The target was coenzyme F420 hydrogenase subunit delta (frhD).

Target sequence: MNETMKAEIESQDDELFDLTPSYLKKEIMVLACGNILFADDGFSVHVIEKLNKILTDKEKQKIALVDAGAGAPQQVLTLIDENSKTKKIIVVDVIDWGIKPGEIKIIEKDELPNPKYHRLDSHDWPLAPLLREVAEKYNIEVKVVGCQAKYISEPDVYIGLSEEVEKAVDKAVEIILRELRGD

Starting antibody Fv, with heavy (H:) and light (L:) chains each numbered sequentially: VH: QVQLVQSGAEVKKPGASVKVSCKASGYTFTGYYMNWVRQAPGQGLEWMGDINPNSGGTNYDEKFQGRVTMTRDTSISTAYMELSRLRSDDTAVYYCARGSYRFWSGYMDVWGQGTTVTVSS VL: DIQMTQSPSFLSASVGDRVTITCRASQGISSYLAWYQQKPEKAPKRLIYAASSLQSGVPSRFSGSGSGTEFTLTISSLQPEDFATYYCQQYNSYPYTFGQGTKLEIK

The predicted pose of the binder on its target:
Amino acid sequence: MNETMKAEIESQDDELFDLTPSYLKKEIMVLACGNILFADDGFSVHVIEKLNKILTDKEKQKIALVDAGAGAPQQVLTLIDENSKTKKIIVVDVIDWGIKPGEIKIIEKDELPNPKYHRLDSHDWPLAPLLREVAEKYNIEVKVVGCQAKYISEPDVYIGLSEEVEKAVDKAVEIILRELRGD
Amino acid sequence: QVQLVQSGAEVKKPGASVKVSCKASGYTFTGYYMNWVRQAPGQGLEWMGDINPNSGGTNYDEKFQGRVTMTRDTSISTAYMELSRLRSDDTAVYYCARGSYRFWSGYMDVWGQGTTVTVSS
Amino acid sequence: DIQMTQSPSFLSASVGDRVTITCRASQGISSYLAWYQQKPEKAPKRLIYAASSLQSGVPSRFSGSGSGTEFTLTISSLQPEDFATYYCQQYNSYPYTFGQGTKLEIK
């Protein structure tokens, strides 16, 4: 298996086979949430795919591109501990904020919901309060790049973004590149 | 069409338990939190807790901790709420309500029709 | 727990009136606030979420505003079908909490 194939497999499946996932060995995580099968819910996957083509191999040594899907982003976050190398998390997702379809909203750590303590383990929390909890505990920088969806086809399978959300992909990539490159 | 259909009305004696079901259709059941909210006669709305149908993990209001159990069966897209050691002040209409899509939990966009539970001595 | 206080608890008004209902949170909740309408013997119906975003299918005479601790639901011109009880709800922190309700009655 060559290094390129292993890196692509590790970005998707490494969490299943390794006690210390490779994405926790990198300083920056771009966490894609959503399901490409449900129309605009695939927004983050398209963003990650473009970032994968644009980032250099040198940049990818510091930046983990993680496709967590709709069901696993909590699992990704619950594996972070004091030994993890993570210093910044950029979450990419669709949102429902009632703004124009394709409009991007940036959410900072302090704007995330702040949960009260509960007796449940942390992987059972909604993503946003979990993200805030983990980031505050380990002093991790956070930015959420959220795109207002126009259409989520769930439960019907439809592969493809609405025109408005498709146009937002390049804008989100630009925003994220500025964050990754220190602009 | 997103729908939540609840089980029928229940009459219980103090000390008993009740289990209310909520069958979901028209969406991916495991992709949304399910909330349980009750309303005593002539009173306001009271959030009891939620469940993540994907993991089965729950968050309960402290008021109900130890008496409430929320579960689900993903094979039939059904959520359940069981309240034990019933008292007369548990008489209420019990609602299930679909929560936010994964990232933005807590608002309730679709509600079941409600299940009346009467606890009388 | 974040306490949600609505004002007024009762409001008597006529068709065509403009009404305002306020909701105050005991702690800052950013814009994580929803408004619900409930008619007798019916489940609540969401009107507003994210403090100001109108639910699809809700008439434009309903509007929401506010952030932090102070929030307002406005009905610009009451219709006969608007006589109901209105609740605010915060979803910033567990446990999620509702205001005590505002019953809007026909004069």
């Amino acid at each position: 298996m060559n290094e390129t194939m292993k890196a692509e497999i590790e970005s998707q499946d490494d969490e299943l086979f390794d006690l210390t996932p490779s994405y926790l060995k990198k300083e920056i995580m771009v966490l894609a949430c959503g399901n490409i099968l449900f129309a605009d819910d695939g927004f983050s996957v398209h963003v990650i795919e473009k970032l994968n083509k644009i980032l250099t191999d040198k940049e990818k040594q510091k930046i983990a591109l993680v496709d967590a899907g709709a069901g696993a982003p909590q699992q990704v976050l619950t594996l972070i501990d004091e030994n993890s190398k993570t210093k910044k998390i950029i979450v990419v997702d669709v949102i429902d904020w009632g703004i124009k379809p394709g409009e991007i909203k940036i959410i900072e750590k302090d704007e995330l919901p702040n949960p009260k303590y509960h007796r449940l383990d942390s992987h059972d929390w909604p993503l946003a309060p979990l993200l805030r909890e983990v980031a505050e505990k380990y002093n991790i920088e956070v930015k959420v790049v959220g795109c207002q969806a126009k259409y989520i086809s769930e439960p019907d399978v439809y592969i493809g973004l609405s025109e408005e959300v498709e146009k937002a992909v390049d804008k989100a990539v630009e925003i994220i590149l500025r964050e990754l490159r220190g602009d | 069409q997103v729908q939540l259909v609840q089980s029928g009305a229940e009459v219980k004696k103090p000390g008993a338990s009740v289990k209310v079901s909520c069958k979901a259709s028209g969406y991916t059941f495991t992709g949304y939190y399910m909330n349980w909210v009750r309303q005593a006669p002539g009173q306001g709305l009271e959030w009891m807790g939620d469940i993540n149908p994907n993991s089965g993990g729950t968050n309960y209001d402290e008021k109900f901790q130890g008496r409430v159990t929320m579960t689900r069966d993903t094979s039939i897209s059904t959520a359940y709420m069981e309240l034990s050691r019933l008292r007369s002040d548990d008489t209420a209409v019990y609602y299930c309500a679909r929560g936010s899509y994964r990232f933005w939990s807590g608002y309730m966009d679709v509600w079941g029709q409600g299940t009346t539970v009467t606890v009388s001595s | 727990d974040i306490q949600m206080t609505q004002s007024p608890s009762f409001l008597s008004a006529s068709v065509g009136d403009r009404v305002t209902i306020t909701c105050r949170a005991s702690q800052g909740i950013s814009s994580y606030l929803a408004w619900y309408q409930q008619k007798p013997e019916k489940a609540p119906k969401r009107l507003i979420y994210a403090a100001s975003s109108l639910q699809s299918g809700v008439p434009s005479r309903f509007s929401g505003s506010g952030s932090g601790t102070e929030f307002t639901l406005t009905i610009s011109s009451l219709q006969p079908e608007d006589f109901a009880t209105y609740y605010c709800q915060q979803y910033n922190s567990y446990p999620y909490t509702f205001g005590q309700g505002t019953k809007l009655e026909i004069k």

Every structure and every effect on binding described here came from computational prediction, not from measurement.

All told, the first variant, H:N35H/H:D50R/H:S100Y, was predicted to bind far more weakly than the starting antibody. None of the original residues, one in each heavy-chain CDR, had held a steady contact with the target. The variant could not be placed reliably, so contacts offered no explanation, although the charge reversal at H:50 was chemically the most drastic change. The starting antibody remained the parent sequence.

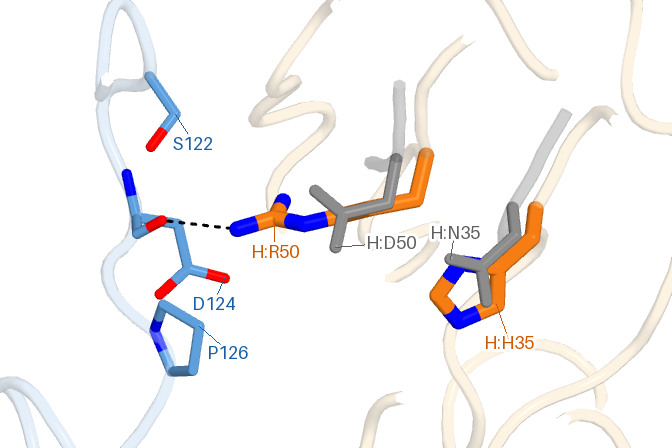
H:D50R and H:N35H, with old side chains in gray, new ones in orange, and target residues S122, D124 and P126 in blue. These views use one predicted model apiece and draw its polar contacts as dashes; the text counts only contacts that most of the models share.

Predicted affinity after H:S100Y/L:Y94W was essentially unchanged. In CDR-H3, the new tyrosine reached the target's D96 (target residues carry no prefix), while in CDR-L3 tryptophan lay against P126 as tyrosine had. The antibody shifted, gaining light-chain contacts with W97 and G98 but losing heavy-chain hydrogen bonds to E154 and the W125 backbone. These changes may have cancelled out, and the pair was not kept.

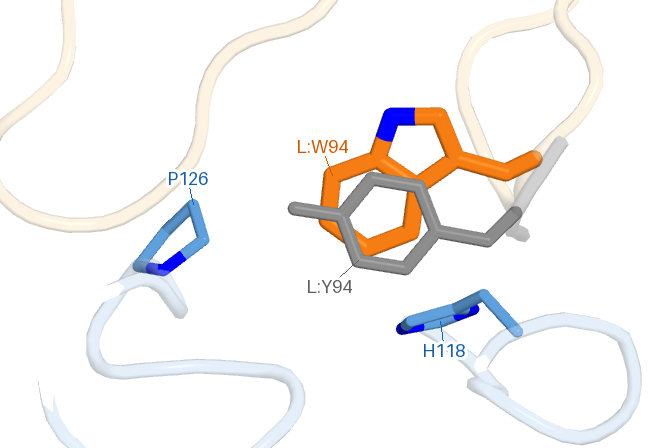
L:Y94W beside target residues H118 and P126.

On the next prediction, H:S100Y/H:Y107W would make binding no different. This time H:Y100 found no lasting partner, and tryptophan at H:107, also in CDR-H3, only grazed D96, like the tyrosine before it. The added aromatic bulk made no new contact of its own, and the parent sequence stood.

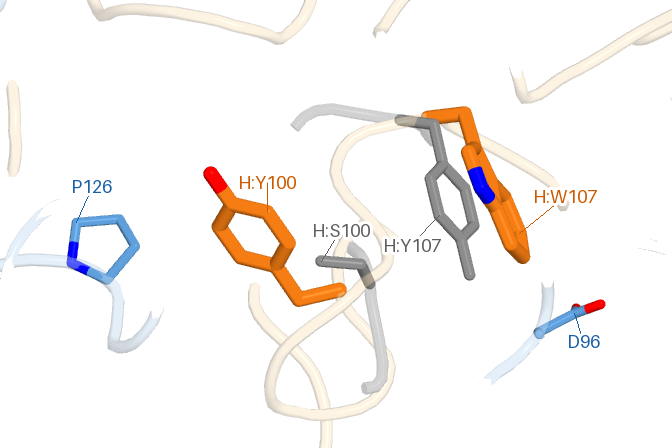
H:Y107W and H:S100Y with target residues D96 and P126.

Overall, the H:S100Y/L:N92Y variant bound more strongly in the model. Asparagine at L:92 in CDR-L3 had only brushed P113 and N114, whereas tyrosine rested against both and reached Y117. H:Y100 lay against D96 and hydrogen-bonded to its backbone. Since H:S100Y had brought no gain in earlier combinations, the ring covering the P113 loop was a plausible contributor, though it was not tested alone. Both substitutions entered the parent sequence.

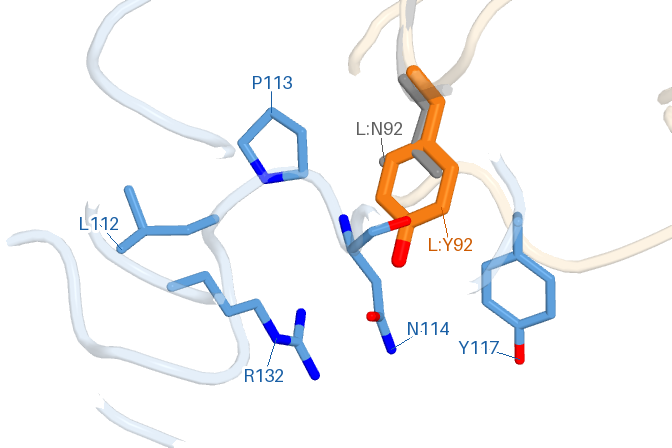
L:N92Y with target residues L112, P113, N114 and Y117.

Computed affinity after H:T28S/L:Y92G was reduced. In CDR-H1, serine kept a side-chain hydrogen bond to E154 and touched P155, but threonine's backbone hydrogen bond was gone. Glycine at L:92 exchanged the ring's broad contact for a backbone hydrogen bond with N114. H:Y33 also let go of W125 and P126, and H:E62 lost its salt bridge to R119. New contacts from H:Y60 apparently did not compensate, and the variant was dropped.

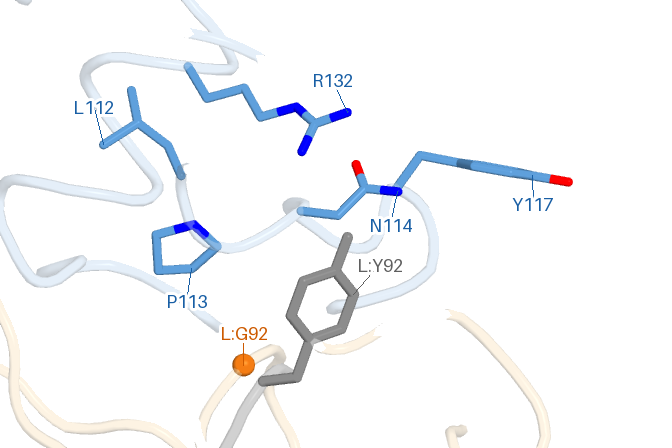
L:Y92G with target residues P113, N114 and Y117.

As predicted, H:D50W/H:N59Y/L:Y92N would make binding far weaker. In CDR-H2, tryptophan pressed against D124, W125 and P126, where aspartate had made no steady contact. H:Y59 gave up asparagine's hydrogen bonds to S122 and D124 for one to the Y117 backbone and a contact with W125, while L:92 again lost its ring. The antibody moved, breaking a hydrogen bond to E154 and the R119 salt bridge. The two bulky residues may have displaced a better fit, and the parent sequence was retained.

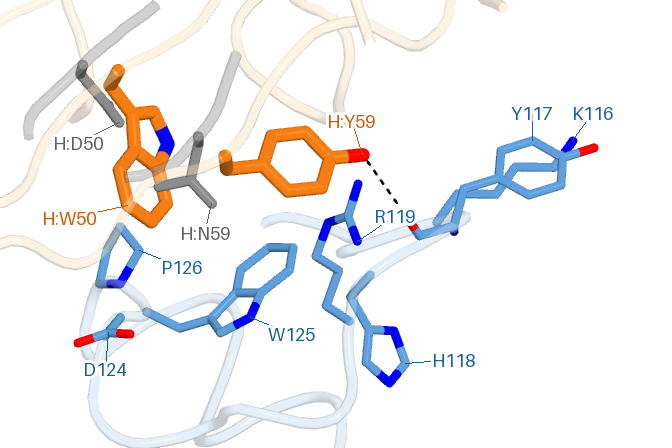
H:N59Y and H:D50W with target residues Y117, R119, D124, W125 and P126.

Taken together, H:G106S/L:Y92N gave slightly weaker predicted binding. Neither glycine nor serine at H:106 in CDR-H3 engaged the target. Asparagine at L:92 kept P113 but not the tyrosine's other partners, and H:Y101 came away from D41. Either loss could have accounted for the small decline, and the pair was set aside.

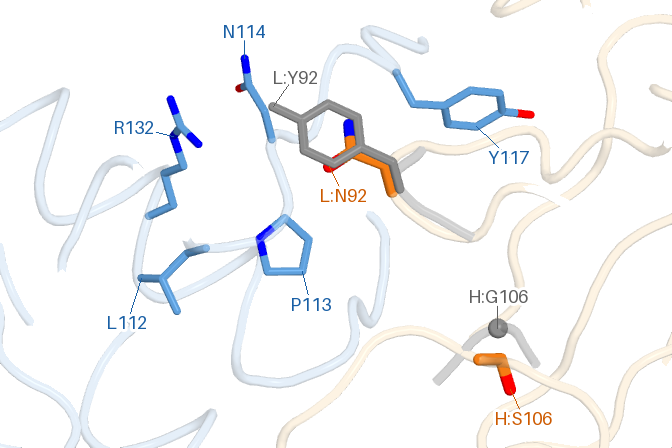
L:Y92N and H:G106S with target residues P113, N114 and Y117.

Modelled affinity after H:N35H/H:N54R/H:F103L/L:Y91W/L:Y92N was improved. In CDR-H3, leucine preserved phenylalanine's contact with L127 and its backbone hydrogen bond with A128, while the side chain now leaned toward D93 instead of A128. In CDR-L3, L:W91 reached W97, which tyrosine had not, and elsewhere H:Y107 gained a hydrogen bond to the D96 backbone. H:35 and H:54 had no steady target partner before or after, and the restored L:N92 only skimmed P113 and N114. Fuller enclosure of W97 or a better fit of leucine might have helped, but the five effects could not be separated. This variant became the parent sequence, retaining H:Y100 and showing that tyrosine at L:92 was dispensable in this setting.

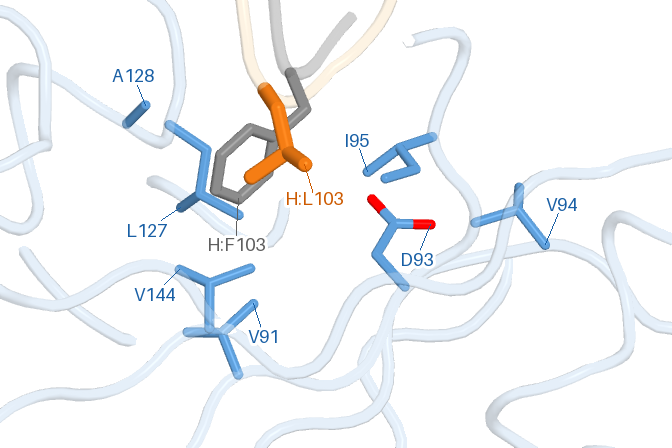
H:F103L among target residues D93, I95, L127, A128 and V144.

By the next calculation, L:Y96R would make binding much weaker. This tyrosine near the end of CDR-L3 had no steady target contact, yet with arginine no dependable complex emerged. The position commonly lies where the two variable domains meet, so a charge there may have disturbed the support for the binding loops. Tyrosine stayed.

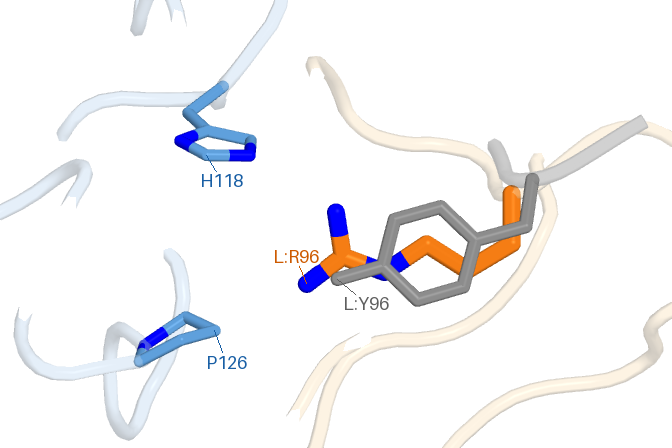
L:Y96R with target residues H118 and P126.

All told, the L:Y94W variant was expected to bind far more weakly. In this parent sequence, tyrosine nestled among H118, L120, W125 and P126, but tryptophan kept only H118 and P126. The H:Y33 hydrogen bond to W125 and the L:W91 contact with W97 also disappeared. The same substitution had been tolerated alongside H:S100Y, when tyrosine had only P126 as a partner, which suggested that the larger ring became costly once the site fitted more closely. It was not adopted.

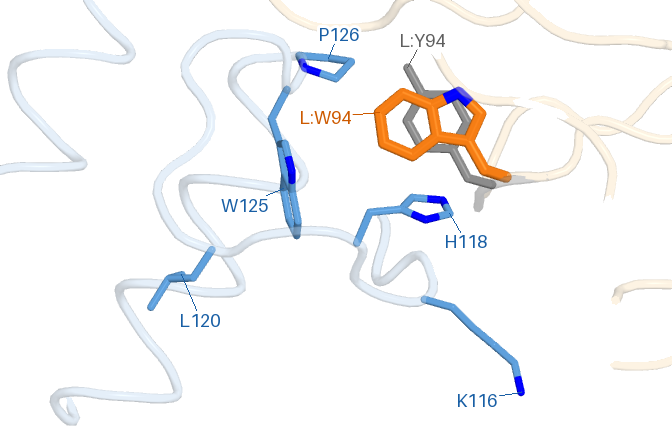
L:Y94W with target residues H118, L120, W125 and P126.

Predicted affinity after H:G31Y/H:Y33W/H:N52Y was about the same. In CDR-H1, H:Y31 reached F38, which glycine had not, and H:W33 spread over D124, W125 and P126 but lacked tyrosine's hydrogen bonds to that backbone. H:52 in CDR-H2 swapped a glancing contact with D124 for one with Q74, and L:W91 lost W97. Added packing may merely have offset these losses, and the parent sequence stood.

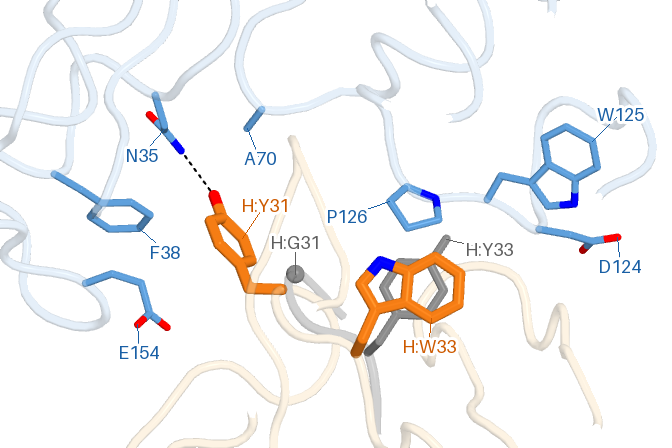
H:Y33W and H:G31Y with target residues F38, D124, W125 and P126.

According to the model, H:G31Y/H:R54Y/L:S93D would leave binding much as it was. H:Y31 settled against F38, A70, G71 and E154, and H:Y54 in CDR-H2 met A72, both from previously unengaged positions. In CDR-L3, aspartate replaced serine's hydrogen bond to the N114 backbone with one to the K116 backbone and lay along that loop. The richer contacts did not explain the flat result, and nothing was carried forward.

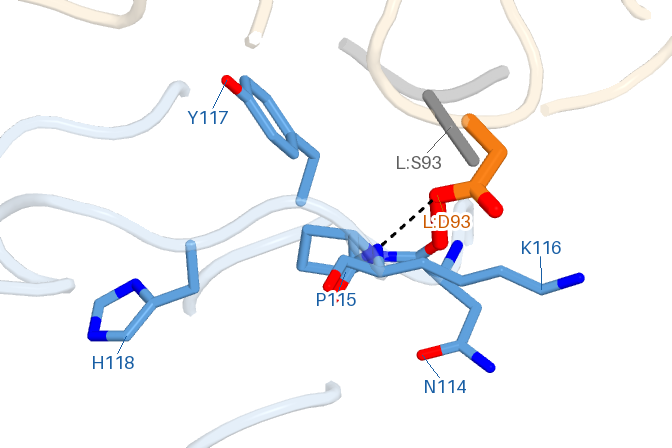
L:S93D with target residues N114, P115 and K116.

On balance, the H:Y27W/L:A50F/L:S93Y variant was computed to bind no differently. H:W27 in CDR-H1 lost tyrosine's faint touch on E154 and P155, and L:F50 in CDR-L2 met W97 as alanine already had. L:Y93 traded serine's hydrogen bond for contact with N114, K116 and Y117. Both L:Y32 and L:W91 parted from W97, perhaps because phenylalanine competed for room around it. The parent sequence was kept.

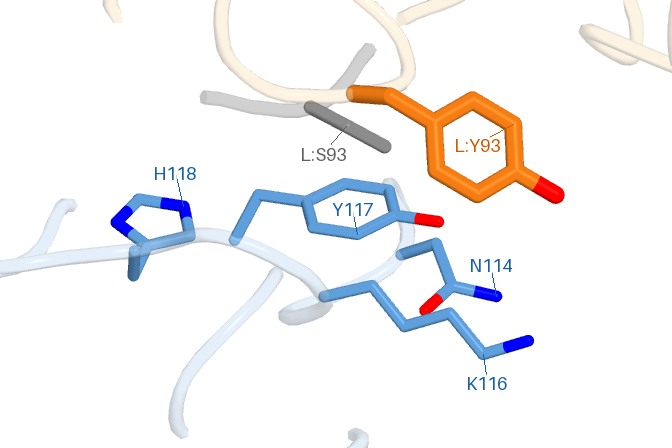
L:S93Y with target residues N114, K116 and Y117.

Expected affinity after H:G31Y/H:M108F was improved. Tyrosine supplied a ring against F38 and E154 where glycine had offered no side chain. H:108, at the base of CDR-H3, made no steady target contact as either residue, but H:R54 now met G71 and H:L103 closed against A128. Because H:G31Y had appeared in two neutral variants, either phenylalanine helped indirectly, perhaps by bracing the loop, or the earlier companions had masked a benefit. Both substitutions were kept.

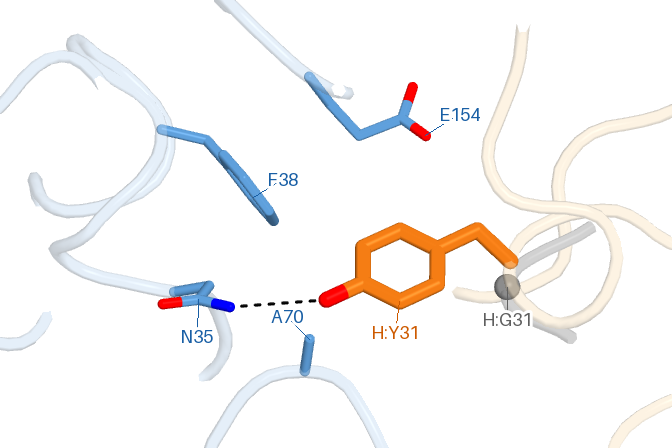
H:G31Y with target residues N35, F38, A70 and E154.

This last variant was the best overall and was predicted to bind far more strongly than the starting antibody, with a confidently modelled interface. It carried H:G31Y/H:N35H/H:N54R/H:S100Y/H:F103L/H:M108F/L:Y91W.

Final sequence: VH: QVQLVQSGAEVKKPGASVKVSCKASGYTFTYYYMHWVRQAPGQGLEWMGDINPRSGGTNYDEKFQGRVTMTRDTSISTAYMELSRLRSDDTAVYYCARGYYRLWSGYFDVWGQGTTVTVSS VL: DIQMTQSPSFLSASVGDRVTITCRASQGISSYLAWYQQKPEKAPKRLIYAASSLQSGVPSRFSGSGSGTEFTLTISSLQPEDFATYYCQQWNSYPYTFGQGTKLEIK

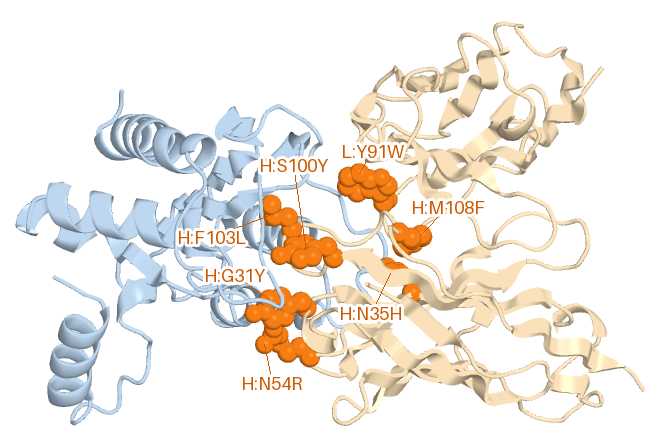
The whole final complex, with the target in pale blue, the antibody in pale orange and side chains that differ from the start as orange spheres.

The predictions favored a binder that offered this target both charge and hydrophobic surface from CDR-H3. H:R102 formed salt bridges with D41 and D93, H:L103 fitted against L127, A128 and V144, and H:W104 covered I95, W97 and I107. The light chain surrounded W97 with aromatic rings at L:32, L:49 and L:91, while a small residue sufficed at L:50. Tyrosines at H:33 and L:94 held the region around W125 and P126, the first adding hydrogen bonds to the target backbone, and a hydroxyl at H:28 and a ring at H:31 engaged E154. Several of these residues, including H:R102 and H:W104, were never varied, so their importance was inferred from contacts alone.

The predictions disfavored tryptophan at L:94 once its site was closely packed, arginine at L:96, and both combinations that put a large residue in place of H:D50. Added bulk and added contacts often brought nothing, and new aromatic rings fared best when the established hydrogen bonds and the packing around W97 survived.